The target was a DUF7698 domain-containing protein from Eubacteriales, possibly a single domain of it: MKNHFEALYQRHTELKARFQTAKAANDTEAMEQVRAERKALDESIEAEGSAFARIYDLYESAKDRGNEHIDICECYDYRDEGSLITCLRELGIEAFTFSSRWSSAVESAWTFTKLGCTLMGMVEINSQTTNWDGDGYEKCHAYLFKIQ

The starting binder was an antibody Fv: VH: EVKLHQSGAELVNPGASVKISCKAPGYLFNKRPMEWVKQRPGHGLEWIGEIYPMEDDPNYNEKFKDKATFTADTSSNTAYMQLSSLTSDDSAVYYCAKSRYLYWGQGTTVTVSS VL: DIELTQSPSSMYASLGERVTITCKASQDVSNVLNWFQQKPGKSPKTLIYHASLLADGVPSRFSGSGSGQDYSLIISSLEFEDMGIYYCLQSGVSHSTFGGGTKLELK

Predicted starting complex, target first:
Amino acid sequence: MKNHFEALYQRHTELKARFQTAKAANDTEAMEQVRAERKALDESIEAEGSAFARIYDLYESAKDRGNEHIDICECYDYRDEGSLITCLRELGIEAFTFSSRWSSAVESAWTFTKLGCTLMGMVEINSQTTNWDGDGYEKCHAYLFKIQ
Amino acid sequence: EVKLHQSGAELVNPGASVKISCKAPGYLFNKRPMEWVKQRPGHGLEWIGEIYPMEDDPNYNEKFKDKATFTADTSSNTAYMQLSSLTSDDSAVYYCAKSRYLYWGQGTTVTVSS
Amino acid sequence: DIELTQSPSSMYASLGERVTITCKASQDVSNVLNWFQQKPGKSPKTLIYHASLLADGVPSRFSGSGSGQDYSLIISSLEFEDMGIYYCLQSGVSHSTFGGGTKLELK
């Protein structure tokens, strides 16, 4: 399952690069080709179902930012942590980070441990915010959980 | 919660411009196109266009290419649609949508005064 | 452009009745077809995506079927809260297009 996400990510990365090349060359035919392929790829991801698509989007976000693991904090539905963890297991994802705000972080971390995740410690990850120079990302702190 | 939050209702004069915003969760904003839709009573729904925020790649319905302009601010996860040269025909509810319309904004009512 | 023709444009049905609404596309839309419900003064709520997949939080009495040019929304047992206008939309071919809607009223 992780190899499936990596294949999808490689396809998205290729399409982004082809679009930038076509745009720089003012090649409208090549741009239209990329748009069609991009649309078809997104349709194939969405056809797998909304849970799959959401976790893939978290995976792509982590890869784009250079993070080793997906970060669950971008998923706002804490009321259903059980379904989230079950889905991650079925996809073969072995670890995730949790970069939460103050008030809910301890309660959510407790819930993940009750669901069979092991707290491995605190790590630093790249956030979704680009740094001032535009060449990287602002850092934030997260809990690292192992799922099995 | 996947929520798309749009800016509030607008009452504007003919000939003016208006800018509607739509904010999405960050992981979703940069990975999916933002769709824009117009709904008027008796005219159904019309696709205005879409934008891929990271690529800065807007795509417009030909009917709206001289009416609407899409922009996106990836630092705030907010997309914008500007409507120009407003007439009474532009009075409508405008929606943003994501993930091929799986998620919809709450709508922004634009009223162009007589 | 792809035309979507919904049938019927309006209908009356009784509680507990099975309701079927159809959407015919002018060409093959490769199952990239959604059904959504809209109540007066409310934003659209997606029921079915990719022709047959049930959106999160939507009751299982809703289902979708079809392929190619012919699609259907089915409500297996109508409930009072199901009154409203139902639309199909496609986003698989060219730009997105919308059906004209089907108004579902209690008999």

The site was mostly helical and highly charged. It included a basic group, K16, K23, R35, R38 and K39, along with the aromatic F19, and an acidic run of D42, E43, E46, D57, E60 and D64. CDR-H2 faced the basic side, while CDR-H1 and CDR-H3 met the acids. Binder residues carry VH or VL here and are numbered sequentially along each chain; residues without a chain label are the target's. All the structures and binding effects were computed, and however plausible they seem, none was measured.

In trial 1, VL S91A was predicted to be neutral. This residue hydrogen-bonded to K39 through its backbone, which alanine could do as well as serine. The starting design remained the template, meaning the best design so far, on which each trial was built.

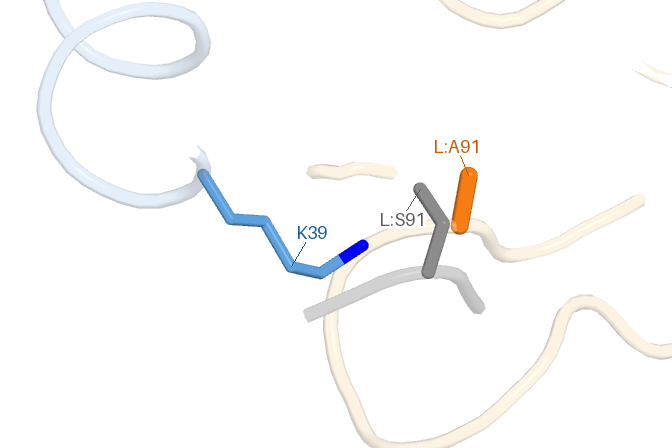
VL S91A beside target K39, with the old side chain gray, the new one orange and target residues blue. Throughout, dashed lines are the polar contacts of just the one model drawn; the discussion ignores those that don't recur across predictions.

Trial 2, VH Y52R, was predicted to be harmless, and the template stayed. Like tyrosine, arginine lay against R38. It added a salt bridge to D42 but put two positive charges side by side, and these effects may have cancelled.

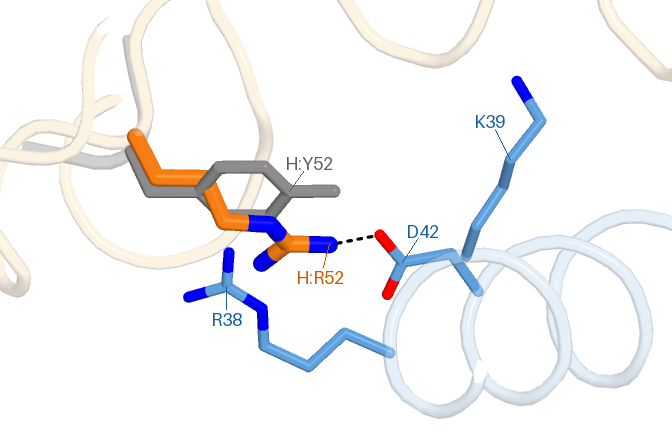
VH Y52R with target R38, K39 and D42.

Trial 3, VH K31R, made the design more likely to bind, by the model. The lysine had rested on E60 and paired with D64, close to the like charge of K16. Arginine formed salt bridges with D42, D57 and E60 and lay against H12 and Y56. Its broad guanidinium group probably suited this cluster of acids and rings. The mutation entered the template.

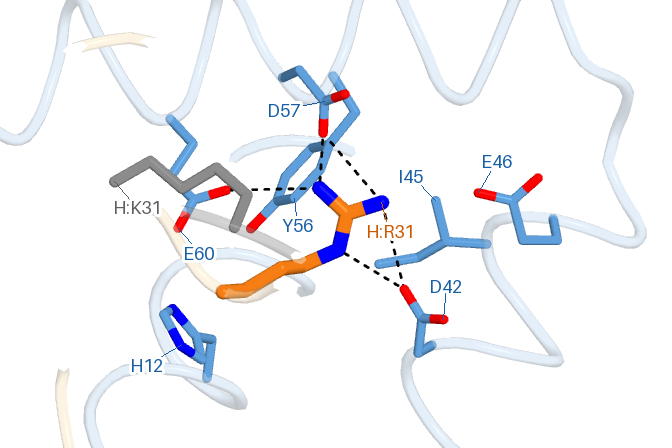
VH K31R among target H12, D42, Y56, D57 and E60.

Trial 4 combined VH Y27S and VH R31S, which were level with the template by the score and were not kept. VH S31 replaced the arginine's salt bridges with hydrogen bonds to D57 and E60. VH S27 lost a backbone bond to Q128 but hydrogen-bonded to E74. A gain at one position could have hidden a loss at the other.

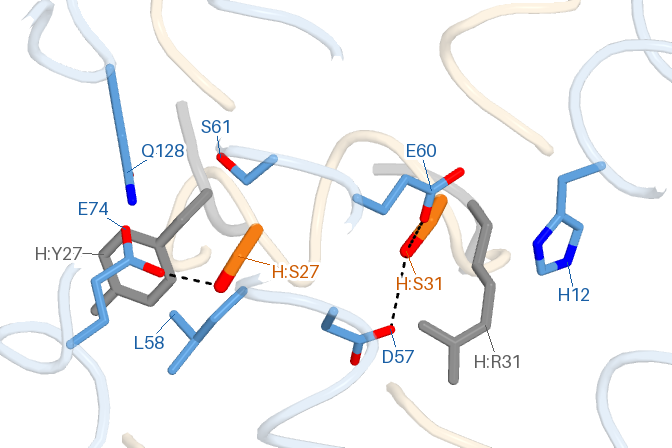
VH Y27S and VH R31S with target D57, E60, E74 and Q128.

For VH Y52E, in trial 5, the predicted effect was negative. Glutamate still touched R38 but made no salt bridge with it, and VH E55 lost its own bridge to R38. Another acid may have been too much for an already acidic loop. The tyrosine stayed.

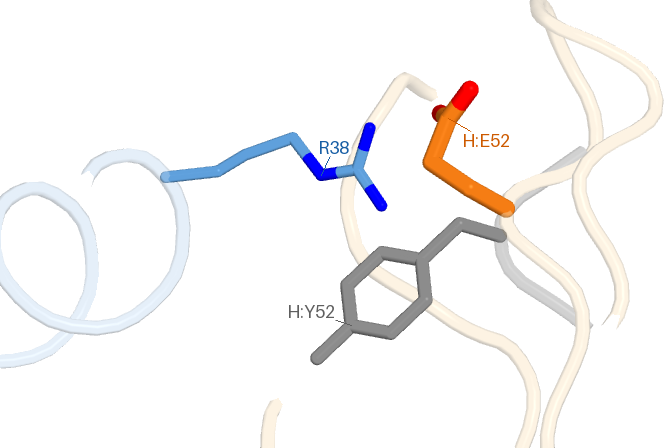
VH Y52E beside target R38.

Trial 6 paired VH Y52D with VL L53S and was far inferior by the score. The aspartate did form a salt bridge with R38, but VH E55 lost its contacts with both R38 and K16. VL position 53 had no consistent contact before or after. Competition between acids again seemed plausible, although the two mutations were not separated. Both were dropped.

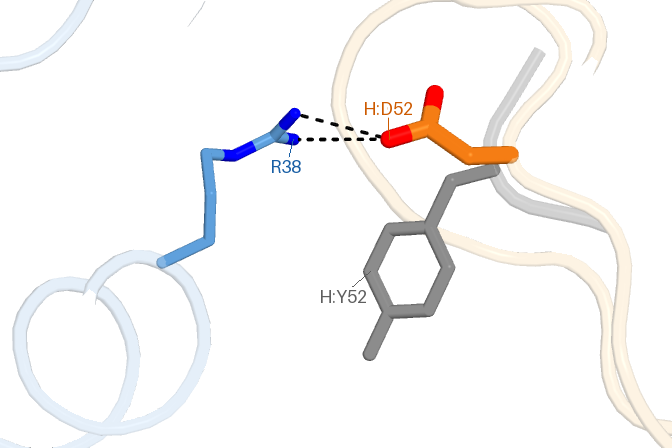
VH Y52D beside target R38.

In trial 7, VH Y27F with VH R32Y was predicted to be deleterious and was set aside. Phenylalanine lay against D57, E74 and C75, without the earlier backbone bond to Q128. VH Y32 touched D42 and offered E46 a hydrogen bond in place of a salt bridge. Losing a positive charge among these acids may have been costly.

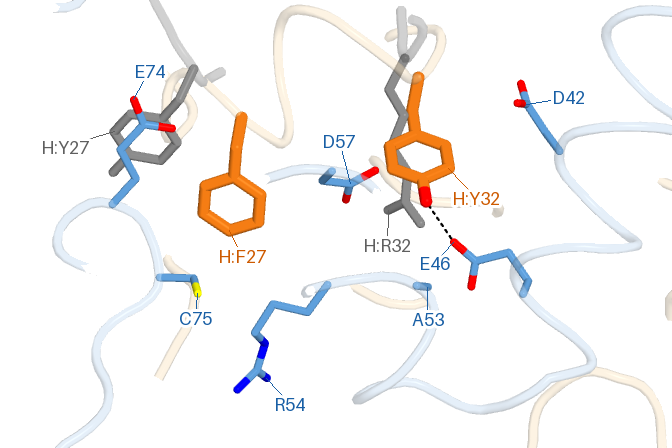
VH Y27F and VH R32Y with target D42, E46, D57, E74 and C75.

Trial 8, VH E55N with VH R100V, left the design less likely to bind, by the model. Asparagine stayed on F19 but gave up the contact with K16 and the salt bridge to R38. VH position 100 only grazed the target in both of these structures, so the missing acid was the more visible suspect. Neither mutation was retained.

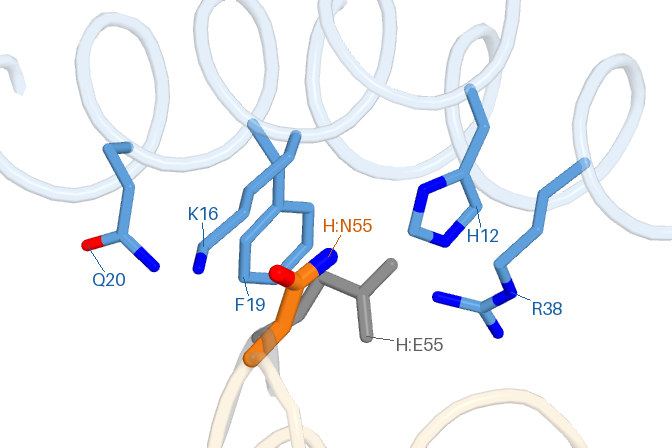
VH E55N near target K16, F19 and R38.

Trial 9 brought VH E55D together with VL S94N, and the predicted effect was positive. The shorter acid no longer leaned on K16 but preserved both the F19 contact and the R38 bridge. VL N94 brushed K39, where serine had made no lasting contact in the template, and VH Y103 gained a hydrogen bond to R54. These small shifts did not reveal which mutation mattered, and both joined the template.

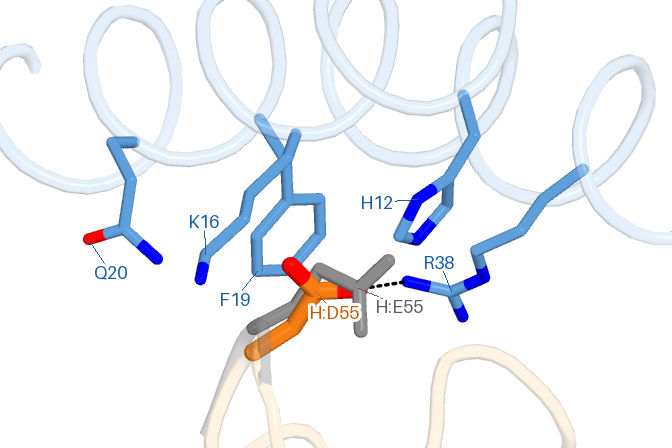
VH E55D near target K16, F19 and R38.

In trial 10, VH L28K and VL D56Q were predicted to be neutral together and were not adopted. Lysine formed a salt bridge with D57, which leucine had hardly reached. Glutamine exchanged a salt bridge to R54 for a hydrogen bond to D80, and VH D56 lost its bridge to K23. Gains and losses apparently balanced.

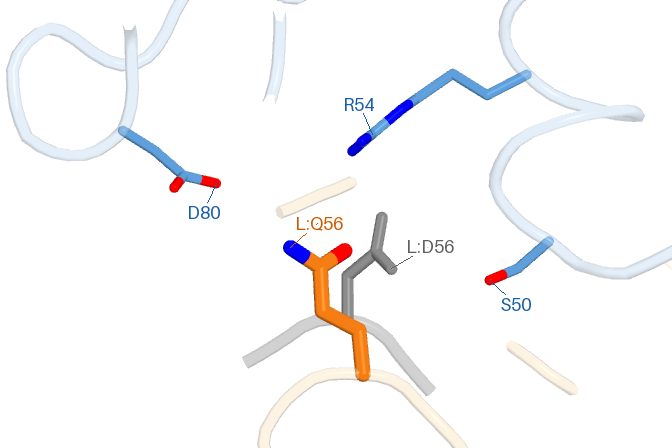
VL D56Q with target S50, R54 and D80.

Trial 11, VH N30H plus VH R32I, was predicted to be very harmful. The asparagine had hydrogen-bonded to D57 and rested on E60, while the arginine had touched D42 and paired with D57. Both replacements made only glancing contacts, suggesting a looser hold on the acidic patch. The template was unchanged.

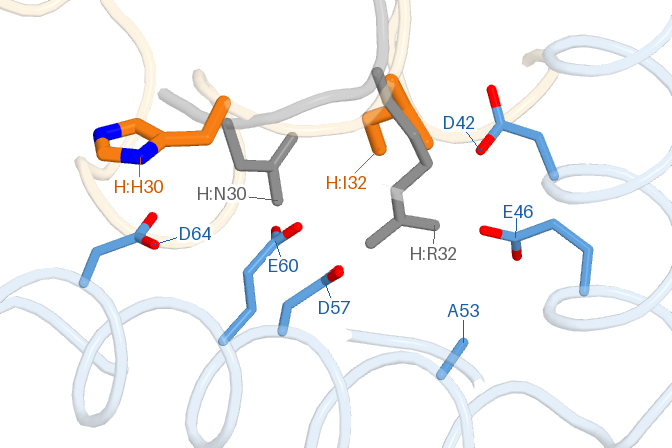
VH N30H and VH R32I with target D42, E46, D57, E60 and D64.

With VH R32N alone, in trial 12, the design was much less likely to bind, by the model. Asparagine scarcely reached D42 and lost the bridge to D57, and the neighbouring VH N30 and VH R31 lost hydrogen bonds too. As with tyrosine and isoleucine, the result suggested a need for a long, positive side chain here, and the arginine stayed.

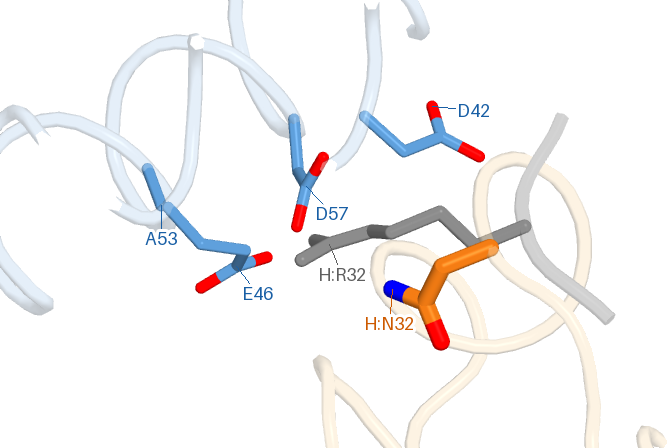
VH R32N with target D42, E46 and D57.

Trial 13, VH R100A, was superior by the score. In this template the arginine had bridged to E43 and E46, but it also sat near the positive K39. Alanine simply nestled against E46, and VL D56 gained a hydrogen bond to S50. Relief of repulsion or crowding may have outweighed the lost bridges, which would point to VH E55N, more than the valine, as the trouble in trial 8. Alanine was carried forward.

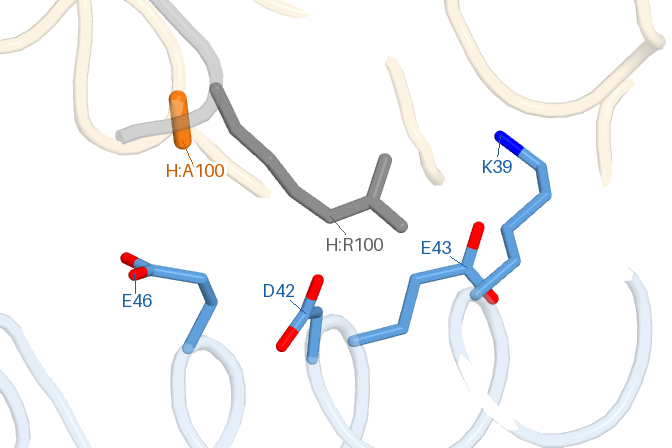
VH R100A with target K39, D42, E43 and E46.

In trial 14, VH G26Y with VL Y49F was predicted to be neutral, so the template stood. The new tyrosine spread over S61, R65, E74 and Q128, in place of glycine's backbone bond to Q128. Phenylalanine stayed against G49 and S50 but lacked the hydroxyl to bond with the S50 backbone. Added surface contact may have merely offset lost hydrogen bonds.

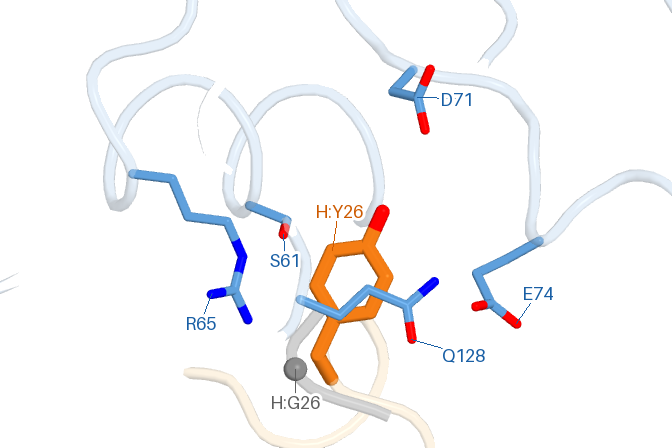
VH G26Y with target S61, R65, E74 and Q128.

Trial 15 introduced VH S99R and VL L33R, a pair predicted to be beneficial. Serine had only skimmed D57, whereas VH R99 bridged to E46 and D57 and lay across A53. VL position 33 had no stable target contact in either form, although VL V93 now met R35 and A36. The new salt bridges offered the simplest explanation, but an indirect effect of VL R33 could not be excluded. Both entered the template.

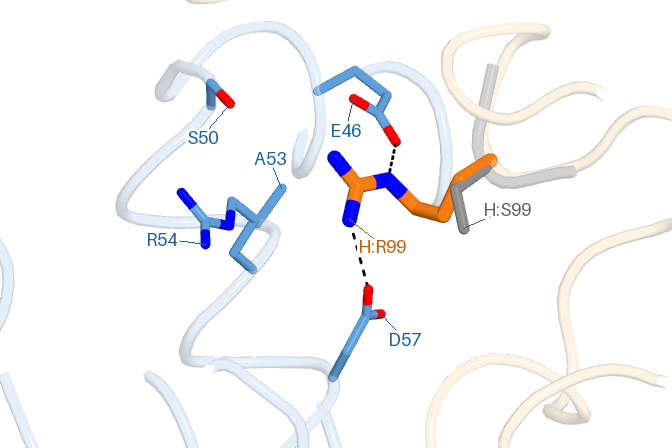
VH S99R with target E46, A53 and D57.

For trial 16, VH G26L with VH D57E, the predicted effect was strongly negative, and neither was kept. Leucine settled against R65 and Q128, which glycine had only brushed. The longer acid held on to F19 and R35 but paired with K23 instead of R38. VH Y27 and VH D56 also lost their backbone bonds to Q128 and K23, respectively, so either loop may have been disturbed.

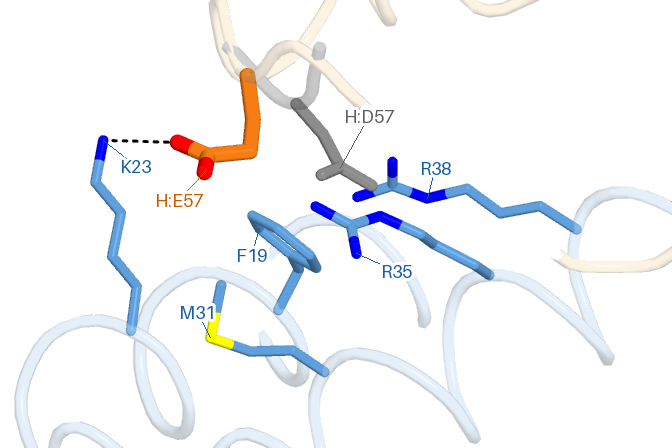
VH D57E with target F19, K23, R35 and R38.

The best design was therefore the one from trial 15, carrying VH K31R, VH E55D, VH S99R, VH R100A, VL L33R and VL S94N. It was far superior to the start by the score, and its interface was predicted with confidence.

Its sequence was: VH: EVKLHQSGAELVNPGASVKISCKAPGYLFNRRPMEWVKQRPGHGLEWIGEIYPMDDDPNYNEKFKDKATFTADTSSNTAYMQLSSLTSDDSAVYYCAKRAYLYWGQGTTVTVSS VL: DIELTQSPSSMYASLGERVTITCKASQDVSNVRNWFQQKPGKSPKTLIYHASLLADGVPSRFSGSGSGQDYSLIISSLEFEDMGIYYCLQSGVNHSTFGGGTKLELK

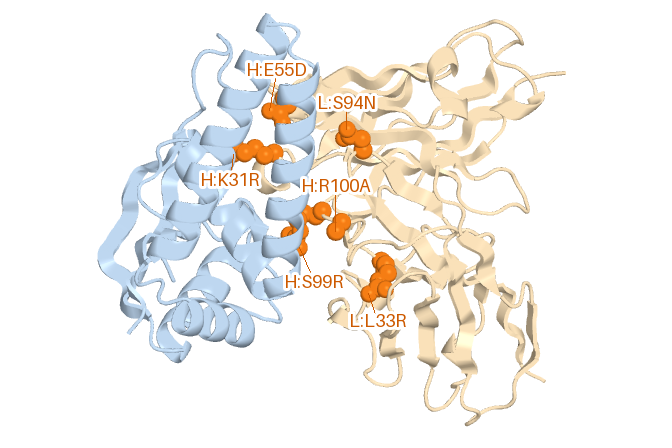
The final complex, with the target pale blue, the binder pale orange and the side chains that differ from the start as orange spheres.

Taken together, the predictions favored a binder that met each charged patch with the opposite charge. On the acidic side, that meant arginines at VH 31, 32 and 99, reaching E46, D57, E60 and D64, with VH N30 hydrogen-bonding alongside. Single mutations supported the first two arginines, while the third was tested only in a pair. On the basic side, the preferred designs had short acids at VH 55, 56 and 57, around F19, K23, R35 and R38, with tyrosine or arginine at VH 52. A small side chain suited VH 100, near K39, and VL Y49, VL H50 and VL D56 lined the stretch from E43 to R54.

The predictions argued against replacing VH R32 or putting an acid at VH 52 and, on the weaker evidence of paired mutations, against neutralizing VH 55 or lengthening VH 57. They favored a salt bridge mainly where it avoided nearby like charges and left its neighbours' pairings largely intact.